Researcher: Two sequences first. The target is an SRPBCC domain-containing protein from Alphaproteobacteria, possibly one domain of it: MSRDNDDGGLDSGSLSLIVRRVVDGTPDAAFQAWTEPEQIKSWWGPANVTCTDCAIDLRVGGYYRIANELPDGTVIWIVGEFVRIEPPHLLEYSWATGSEPVYPEGVEQRVVVRFVATGSRTEVIVEHSNNPSQEVLDDHRVGWLGCLDGLEAFLSAD
The binder is a 93-residue minibinder, and it serves as the current lead until something outranks it: SEEELFEALYEIVEVAEKKTKNKNKIQFLLKLIELLREAYRTGNFDRVESYGRIFGLDPELVKELIEAFKNVGDPEKALKAFKKIVKKVLGIQ

Backbone model:
Amino acid sequence: MSRDNDDGGLDSGSLSLIVRRVVDGTPDAAFQAWTEPEQIKSWWGPANVTCTDCAIDLRVGGYYRIANELPDGTVIWIVGEFVRIEPPHLLEYSWATGSEPVYPEGVEQRVVVRFVATGSRTEVIVEHSNNPSQEVLDDHRVGWLGCLDGLEAFLSAD
Amino acid sequence: SEEELFEALYEIVEVAEKKTKNKNKIQFLLKLIELLREAYRTGNFDRVESYGRIFGLDPELVKELIEAFKNVGDPEKALKAFKKIVKKVLGIQ
């Protein structure tokens, strides 16, 4: 049995993942790909998932929605709220999923994306914390790696 | 008072809940009340505006709602504006 990394407070972020990928282009280009709805629709999704609808209010306290369409036509909505925006290097937002684009109660999941210049390229670092279970965390890890495959291909096509 | 106003908003949703089977629309309205209370206390309605826009409320109804909650002294206008939103979301008259 193990504890979180914090024994004196109320930190409960022990179910976290980090994935990373070096992609072509600048931090500005990667940030733009991650925040412009029409670009998101071009690259978002693991191998068998497509983004068919996306809306973003890119400001602190602004909301977003992303439609994930599965091969059988089922749509899983991702919704959230922007917490921190530091273009072109950092984006932080909440994360919840559901069968409708509705912001649920008690959203605890958090995504932090960093865009770090690496020579003429950019390292994209995704941290997704406060996952509700190991199974969900494992699913998100697979999903994010697939999304980063898509982003890499999108940015290499310049 | 603030408590009386927001208690009245919850009562509007409770009555409306009896008229619909769509629990997600009720949760949508309950979240809107939370955002309205936060905005009322802070004076910042940006999250109400974003919520309405991103999740598909009529922009003119959202504007009316925000204006009614910003202006001091007329809770009846706030209740009326909120009722319009409820009717639109639930598709009722």
Where does it sit?

Modeller: On strands and loops of the target. The strand residues include Ala55, Ile56, Asp57, Gly61 to Arg65, Val79 and Glu81; the loops supply Arg59 and the stretch from Ser99 to Glu105. The surface mixes tyrosines, small greasy patches and charges of both signs. Helix 3 of the binder carries most of the contacts, and helix 2 reaches the Glu100 to Glu105 loop. Every structure and binding outcome we discuss is inferred by computation, not observed, so whether any design really binds is unknown.

Researcher: Start in helix 3. Binder Ile54 packs against target Ala55, Ile56, Asp57, Tyr63, Tyr64 and Arg65, and its backbone hydrogen-bonds to Arg65. Is the p.Ile54Tyr variant predicted to bind the target less or more avidly than the current lead?

Modeller: Far less avidly, by prediction, so the lead stays. The model settles on no reliable placement for Tyr54, so there are no new contacts to read. A likely reason is size: an aromatic ring may be too bulky where isoleucine is so closely surrounded.

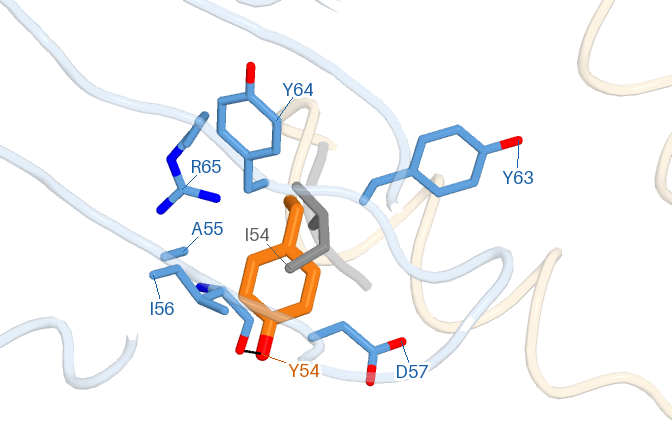
p.Ile54Tyr, with the old side chain in gray, the new one in orange and target residues Ala55, Ile56, Asp57, Tyr63, Tyr64 and Arg65 in blue. The close-ups each come from a single predicted structure, whose polar contacts are dashed; the discussion ignores those that don't recur across predictions.

Researcher: Same residue, same contacts, a larger ring without the hydroxyl. Can I order p.Ile54Trp without worrying about losing binding?

Modeller: No, binding is predicted to drop sharply, and the lead is unchanged. Trp54 has no dependable modelled position either. Bulk is again the simplest inference, since tryptophan is larger still.

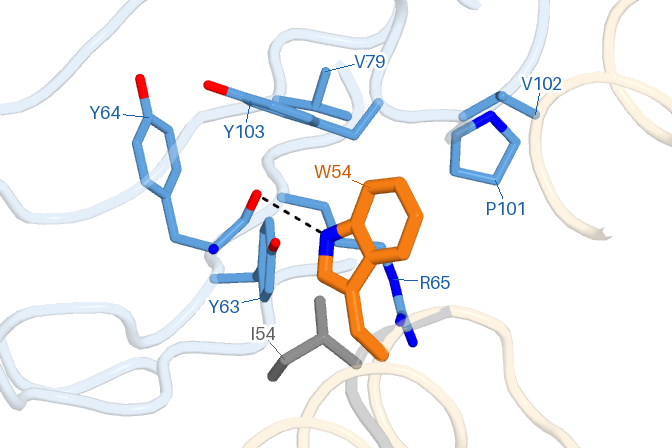
p.Ile54Trp, shown with target residues Tyr63, Tyr64, Arg65, Val79, Pro101, Val102 and Tyr103.

Researcher: Now a double mutation, p.Asn24Arg/p.Ile54Leu. Binder Asn24, in helix 2, packs against target Glu100 and hydrogen-bonds to it; Ile54 has the contacts already described. Might this variant be expected to bind the target more poorly?

Modeller: Yes, much poorer binding is expected, and the lead stands. Neither new side chain is placed with confidence. Arginine's positive charge ought to suit Glu100, so the contacts don't explain the result, and the pair can't be split into separate blame.

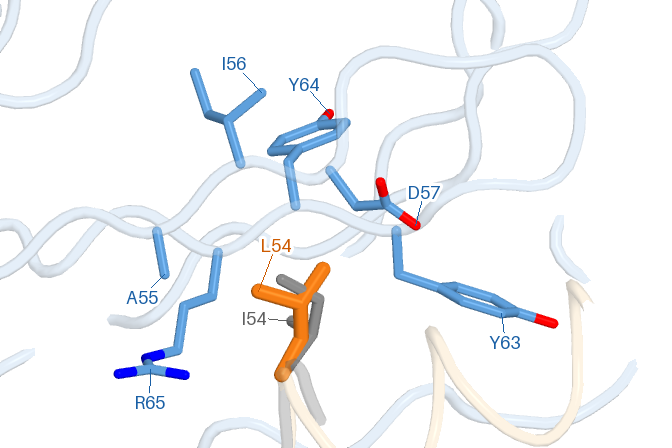
p.Ile54Leu from the double mutation, shown with target residues Ala55, Ile56, Asp57, Tyr63, Tyr64 and Arg65.

Researcher: Binder Arg47, in helix 3, packs on target Gly61, hydrogen-bonds to Tyr63 and forms a salt bridge with Glu81. Rank p.Arg47Phe against the current lead: which is predicted to bind more strongly?

Modeller: Neither; they look equivalent in the predictions, and the lead is kept. Phe47 gives up the salt bridge and the hydrogen bond but packs on target Arg59 and Gly61. That added packing may offset the lost polar contacts.

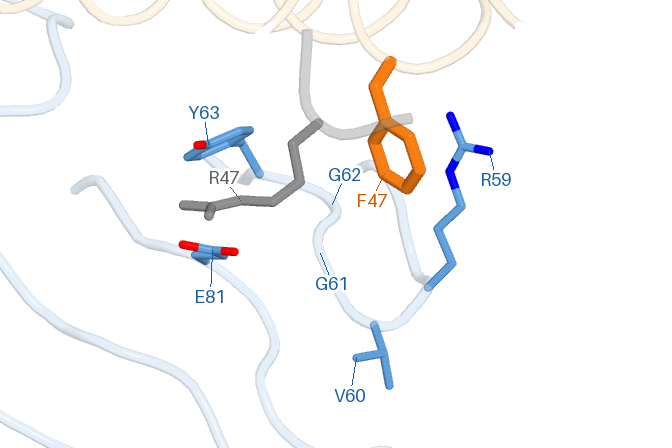
p.Arg47Phe, shown with target residues Arg59, Val60, Gly61, Gly62, Tyr63 and Glu81.

Researcher: Thinking about p.Phe55Leu for the binder. Phe55, at the end of helix 3, packs on target Tyr63, Val79, Pro101 and Tyr103. Worth it?

Modeller: Probably not; binding is predicted to fall a long way, so the lead holds. Leu55 gets no trustworthy placement. Leucine is still greasy, so hydrophobicity alone seems not to be enough; the likely loss is the flat aromatic ring beside two tyrosines.

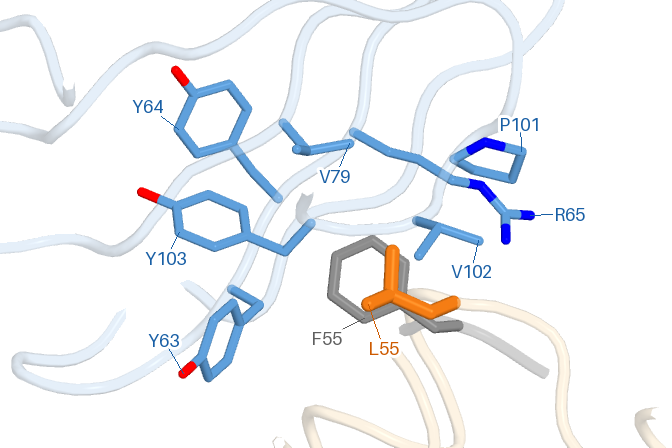
p.Phe55Leu, shown with target residues Tyr63, Tyr64, Arg65, Val79, Pro101, Val102 and Tyr103.

Researcher: Over to helix 2, where binder Lys31 packs on target Tyr103. Would you expect p.Lys31His to loosen this binder's hold on the target?

Modeller: No, it is predicted to tighten it, and p.Lys31His becomes the current lead. His31 still packs on Tyr103 and adds a hydrogen bond to target Tyr63. Nearby, binder Gln27 now packs on Pro104 and Glu105. Histidine is both aromatic and polar, which plausibly suits a pair of tyrosines better than a lysine chain does.

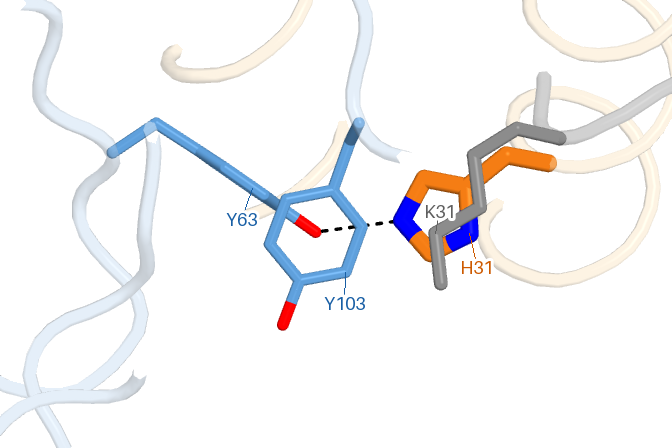
p.Lys31His, shown with target residues Tyr63 and Tyr103.

Researcher: Building on that lead, take binder Asn22, in the loop before helix 2, which only grazes target Glu100. Is the p.Asn22Pro variant predicted to bind less or more avidly than the current lead?

Modeller: Less avidly, by prediction, so the histidine design remains the lead. Pro22 makes no lasting contact with the target. So little is lost at Glu100 that the better guess is proline's rigidity, which could disturb the backbone leading into helix 2.

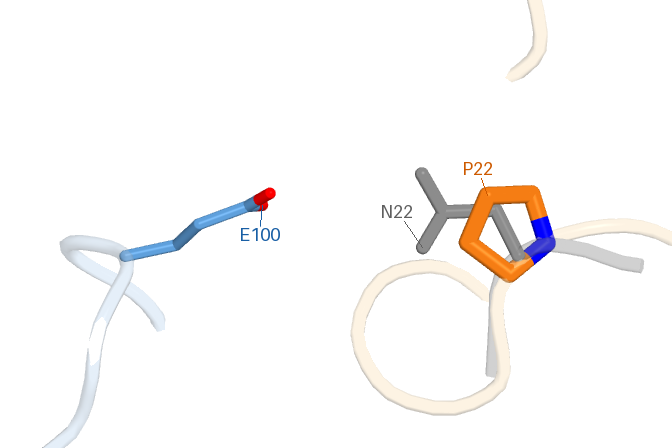
p.Asn22Pro, shown with target residue Glu100.

Researcher: Back to binder Ile54, still packed among target Ala55, Ile56, Asp57, Tyr63, Tyr64 and Arg65. Methionine is greasy, flexible and has no ring. Can I order p.Ile54Met without worrying about losing binding?

Modeller: No, a large drop in binding is predicted, and the lead doesn't move. Met54 can't be placed reliably. With no ring to blame this time, the inference widens: the pocket may need isoleucine's compact, branched shape, not just any hydrophobic side chain.

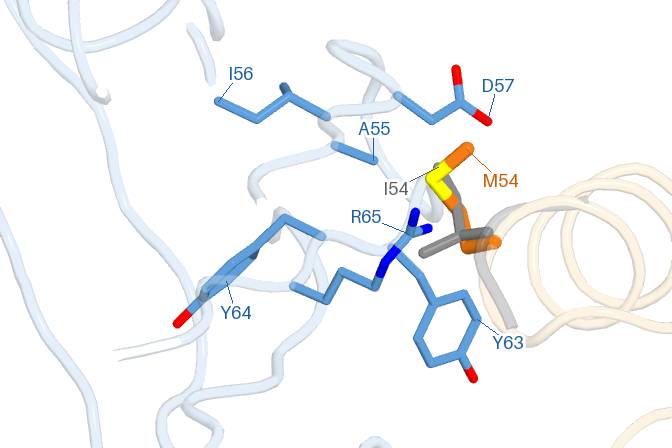
p.Ile54Met, shown with target residues Ala55, Ile56, Asp57, Tyr63, Tyr64 and Arg65.

Researcher: Next, p.Asn24Arg/p.Phe28Met, both in helix 2. In the lead, binder Asn24 packs on target Glu100, while Phe28 lightly touches Val102. Might this variant be expected to bind the target more poorly?

Modeller: Yes, far poorer binding is expected, so neither mutation is carried forward. Arg24 packs on target Val102 instead of pairing with Glu100, and Met28 touches Val102 as lightly as before. Binder Gln27 loses its packing on Pro104 and Glu105, though Ser50 now packs on Asp57. Those shifts seem small for so large a fall, and the two mutations can't be separated.

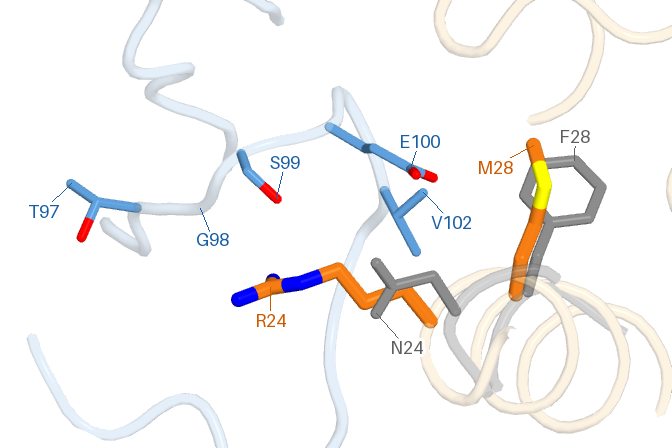
p.Asn24Arg/p.Phe28Met, shown with target residues Thr97, Gly98, Ser99, Glu100 and Val102.

Researcher: Another pair: p.Glu34Lys in helix 2 and p.Gly56Glu in the loop after helix 3. Neither binder residue has a steady target contact in the lead. Rank p.Glu34Lys/p.Gly56Glu against it: which is predicted to bind more strongly?

Modeller: The variant appears stronger in the predictions, and both mutations join the lead. Lys34 forms a salt bridge with target Glu105, and Glu56 forms one with target Arg65 while packing on it. Opposite charges now face each other at both places, a likely reason for the gain, though how it divides between them is unknown.

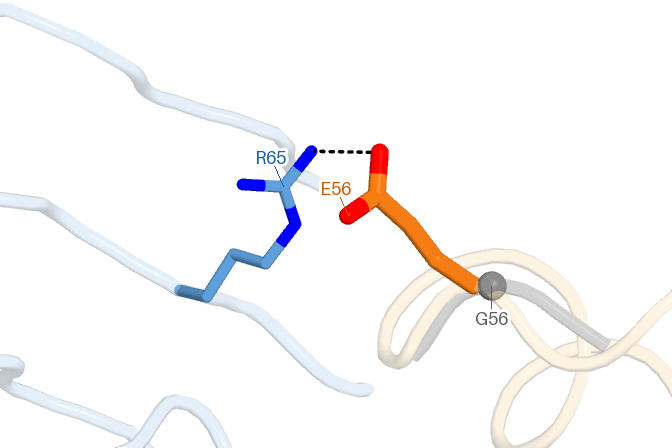
p.Gly56Glu from the double mutation, shown with target residue Arg65.

Researcher: Thinking about p.Asn24Ser for the binder. In this lead Asn24 does little more than skim target Val102. Worth it?

Modeller: Not for binding; no change is predicted, and the lead keeps its asparagine. Ser24 makes light contact with target Glu100 and Val102. Swapping one small polar residue for another probably matters little where contact is this slight.

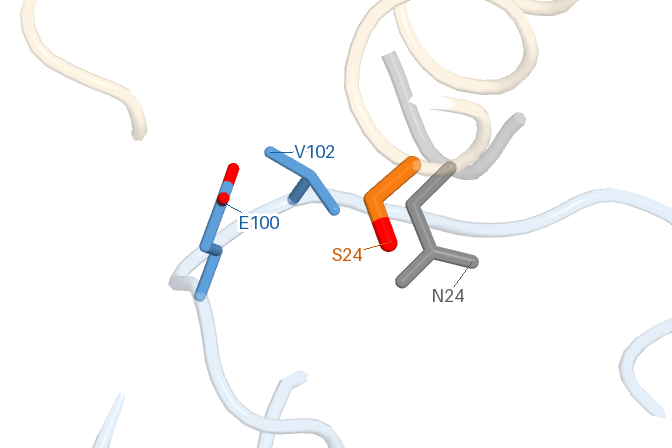
p.Asn24Ser, shown with target residues Glu100 and Val102.

Researcher: One position along, binder Lys25 has only a marginal contact with target Glu100. Would you expect p.Lys25His to loosen this binder's hold on the target?

Modeller: No, the predicted hold is unchanged, and the lead stays as it is. His25 hydrogen-bonds to Glu100 and packs on target Val102. Extra contacts without a predicted gain suggest this edge of the interface contributes little.

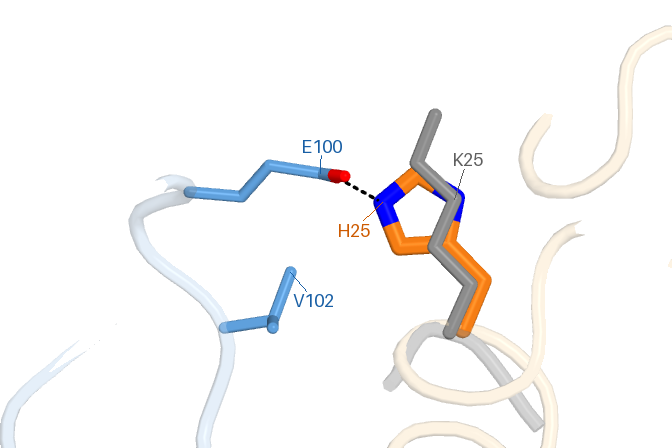
p.Lys25His, shown with target residues Glu100 and Val102.

Researcher: Return to binder Glu56, which packs on target Arg65 and pairs with its charge. Is p.Glu56Tyr predicted to bind the target less or more avidly than the current lead?

Modeller: Far less avidly, by prediction, so Glu56 stays. Tyr56 hydrogen-bonds to target Asp53 and Arg65 and packs on Arg65, Trp77 and Pro101, while binder Phe55 loses its packing on Pro101. More contacts, then, but a worse result. Losing the negative charge opposite Arg65 is a plausible cause.

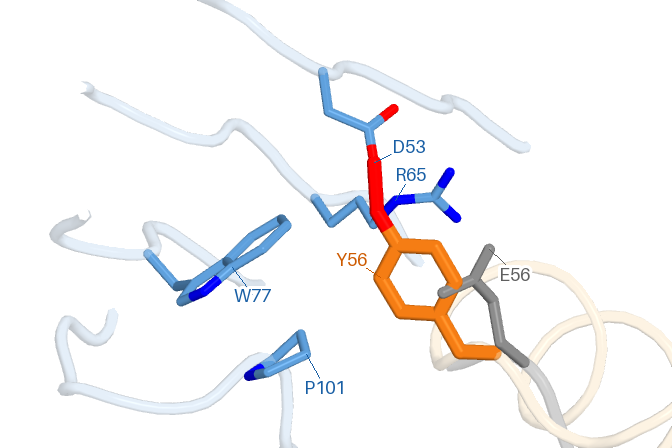
p.Glu56Tyr, shown with target residues Asp53, Arg65, Trp77 and Pro101.

Researcher: Binder Ser50, in helix 3, hydrogen-bonds to target Asp57 and, through its side chain, to the backbone of target Tyr63. Can I order p.Ser50Ala without worrying about losing binding?

Modeller: No, binding is predicted to drop heavily, and the lead keeps Ser50. Ala50 retains only faint contact with target Asp57 and Arg59, and binder Glu49 loses its salt bridge with Arg59. Alanine is close in size but has no hydroxyl, so the lost hydrogen bonds are the likeliest reason.

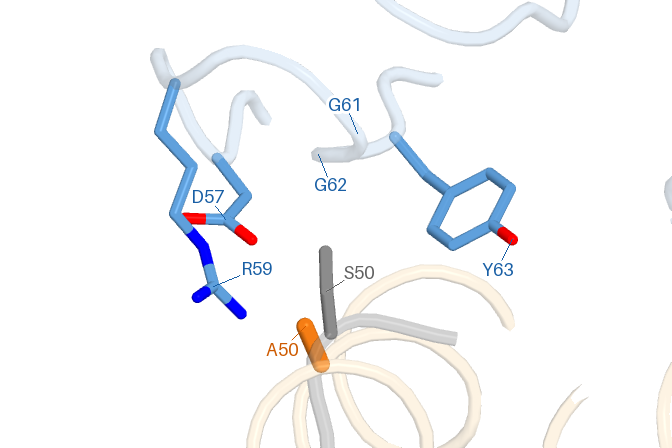
p.Ser50Ala, shown with target residues Asp57, Arg59, Gly61, Gly62 and Tyr63.

Researcher: Its neighbour, binder Tyr51, packs on target Tyr63 and Tyr103. Might the p.Tyr51Phe variant be expected to bind the target more poorly?

Modeller: No; it is expected to bind better, and p.Tyr51Phe joins the current lead. Phe51 keeps its packing on Tyr63 but not on Tyr103, and binder Lys25 now forms a salt bridge with target Glu100. Tyr51's hydroxyl has no hydrogen bond to the target in the model, so removing it may cost nothing and leave a greasier face.

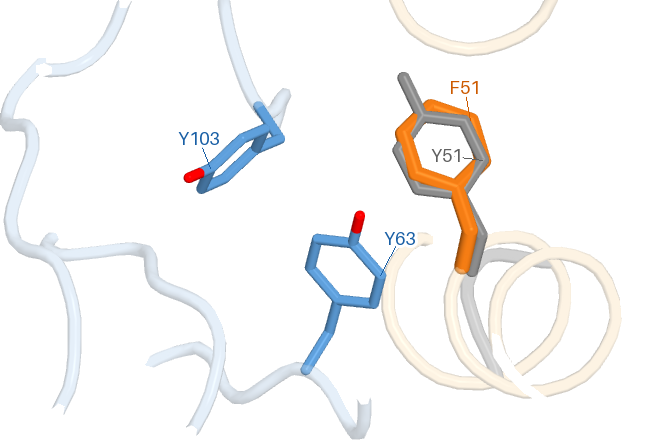
p.Tyr51Phe, shown with target residues Tyr63 and Tyr103.

Researcher: Binder Phe55 again, now packed on target Tyr63, Val79 and Tyr103. Rank p.Phe55Asn against the current lead: which is predicted to bind more strongly?

Modeller: The current lead, according to the predictions, so Phe55 is retained. Asn55 hydrogen-bonds to target Tyr103 and packs on it, but contact with Tyr63 and Val79 is gone. A small polar side chain probably can't replace the ring's greasy surface.

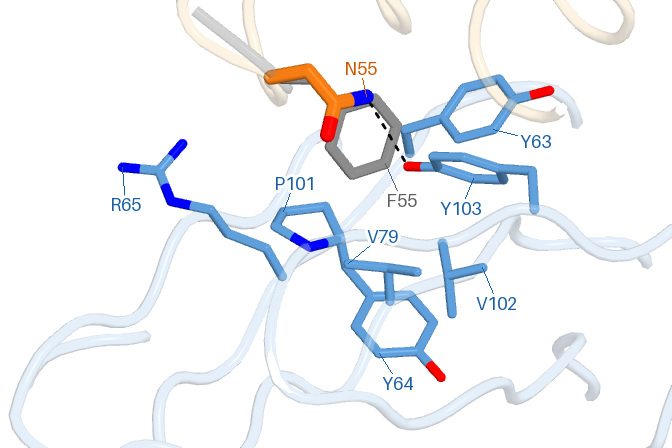
p.Phe55Asn, shown with target residues Tyr63, Tyr64, Arg65, Val79, Pro101, Val102 and Tyr103.

Researcher: Thinking about p.Asn22Gln for the binder. In this lead, Asn22 hydrogen-bonds to target Glu100. Worth it?

Modeller: Not for binding; no change is predicted, and the lead keeps Asn22. Gln22 has no steady target contact, so the hydrogen bond to Glu100 looks dispensable. That fits the idea that proline's trouble here comes from its rigidity.

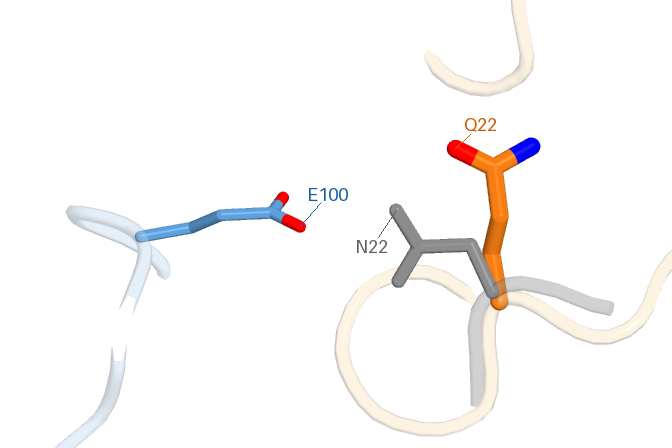
p.Asn22Gln, shown with target residue Glu100.

Researcher: Next, p.Gln27Tyr/p.Phe28Met in helix 2. Binder Gln27 packs on target Pro104, and Phe28 packs on Val102 and Tyr103. Would you expect the pair to loosen this binder's hold on the target?

Modeller: Yes, it is predicted to loosen it badly, and the lead stands. Tyr27 packs on target Glu105 rather than Pro104, and Met28 keeps Val102 but loses Tyr103. Losing an aromatic side chain beside Tyr103 may contribute, but the pair doesn't show which mutation does the harm.

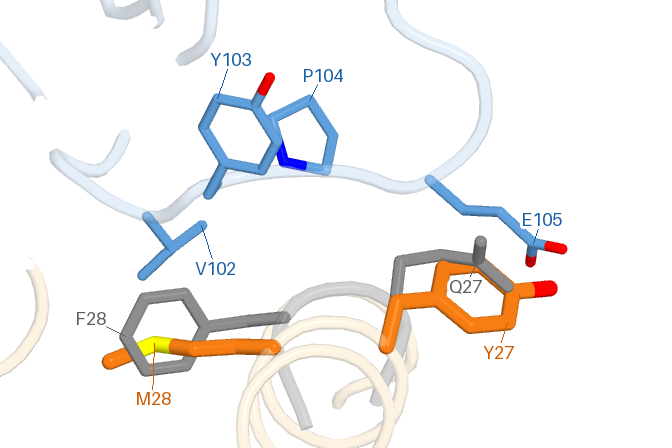
p.Gln27Tyr/p.Phe28Met, shown with target residues Val102, Tyr103, Pro104 and Glu105.

Researcher: That is the last round. Which design is best overall?

Modeller: The one carrying p.Lys31His/p.Glu34Lys/p.Tyr51Phe/p.Gly56Glu, predicted to bind far better than the starting design: SEEELFEALYEIVEVAEKKTKNKNKIQFLLHLIKLLREAYRTGNFDRVESFGRIFELDPELVKELIEAFKNVGDPEKALKAFKKIVKKVLGIQ

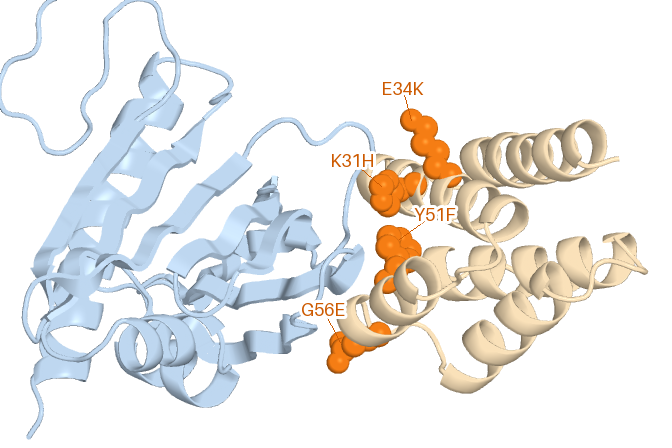
The whole final complex, with the target in pale blue, the binder in pale orange and the side chains that differ from the start as orange spheres.

Researcher: So what does this target want from a binder?

Modeller: The predictions favor a greasy, closely fitted centre on helix 3. Binder position 54 wants isoleucine, set among target Ala55, Ile56, Tyr63 and Tyr64: tyrosine, tryptophan and methionine all fare far worse there, and leucine does too, though only alongside p.Asn24Arg. Position 55 wants phenylalanine against Tyr63, Val79 and Tyr103; neither leucine nor asparagine substitutes. Position 51 favors phenylalanine over tyrosine, and position 50 needs serine's small hydroxyl for Asp57 and the backbone of Tyr63.

Researcher: And around that centre?

Modeller: Aromatic character that can also hydrogen-bond suits position 31, between Tyr63 and Tyr103. Matched charge looks useful further out: lysine at 34 facing Glu105, and glutamate at 56 facing Arg65. Those two arrived together, so their separate worth is unproven, though tyrosine at 56 is clearly disfavored. Position 47 accepts either arginine or phenylalanine.

Researcher: What should I avoid?

Modeller: Reshaping position 54, removing the ring at 55 or the hydroxyl at 50, and putting proline at 22. Be wary of methionine at 28 and arginine at 24: each appears only in pairs that fare far worse, so suspicion is fair but proof is missing. The edge near Glu100 is forgiving, with glutamine at 22, serine at 24 and histidine at 25 all predicted to be neutral. And don't simply count contacts: p.Glu56Tyr gains several and is still predicted to bind far worse.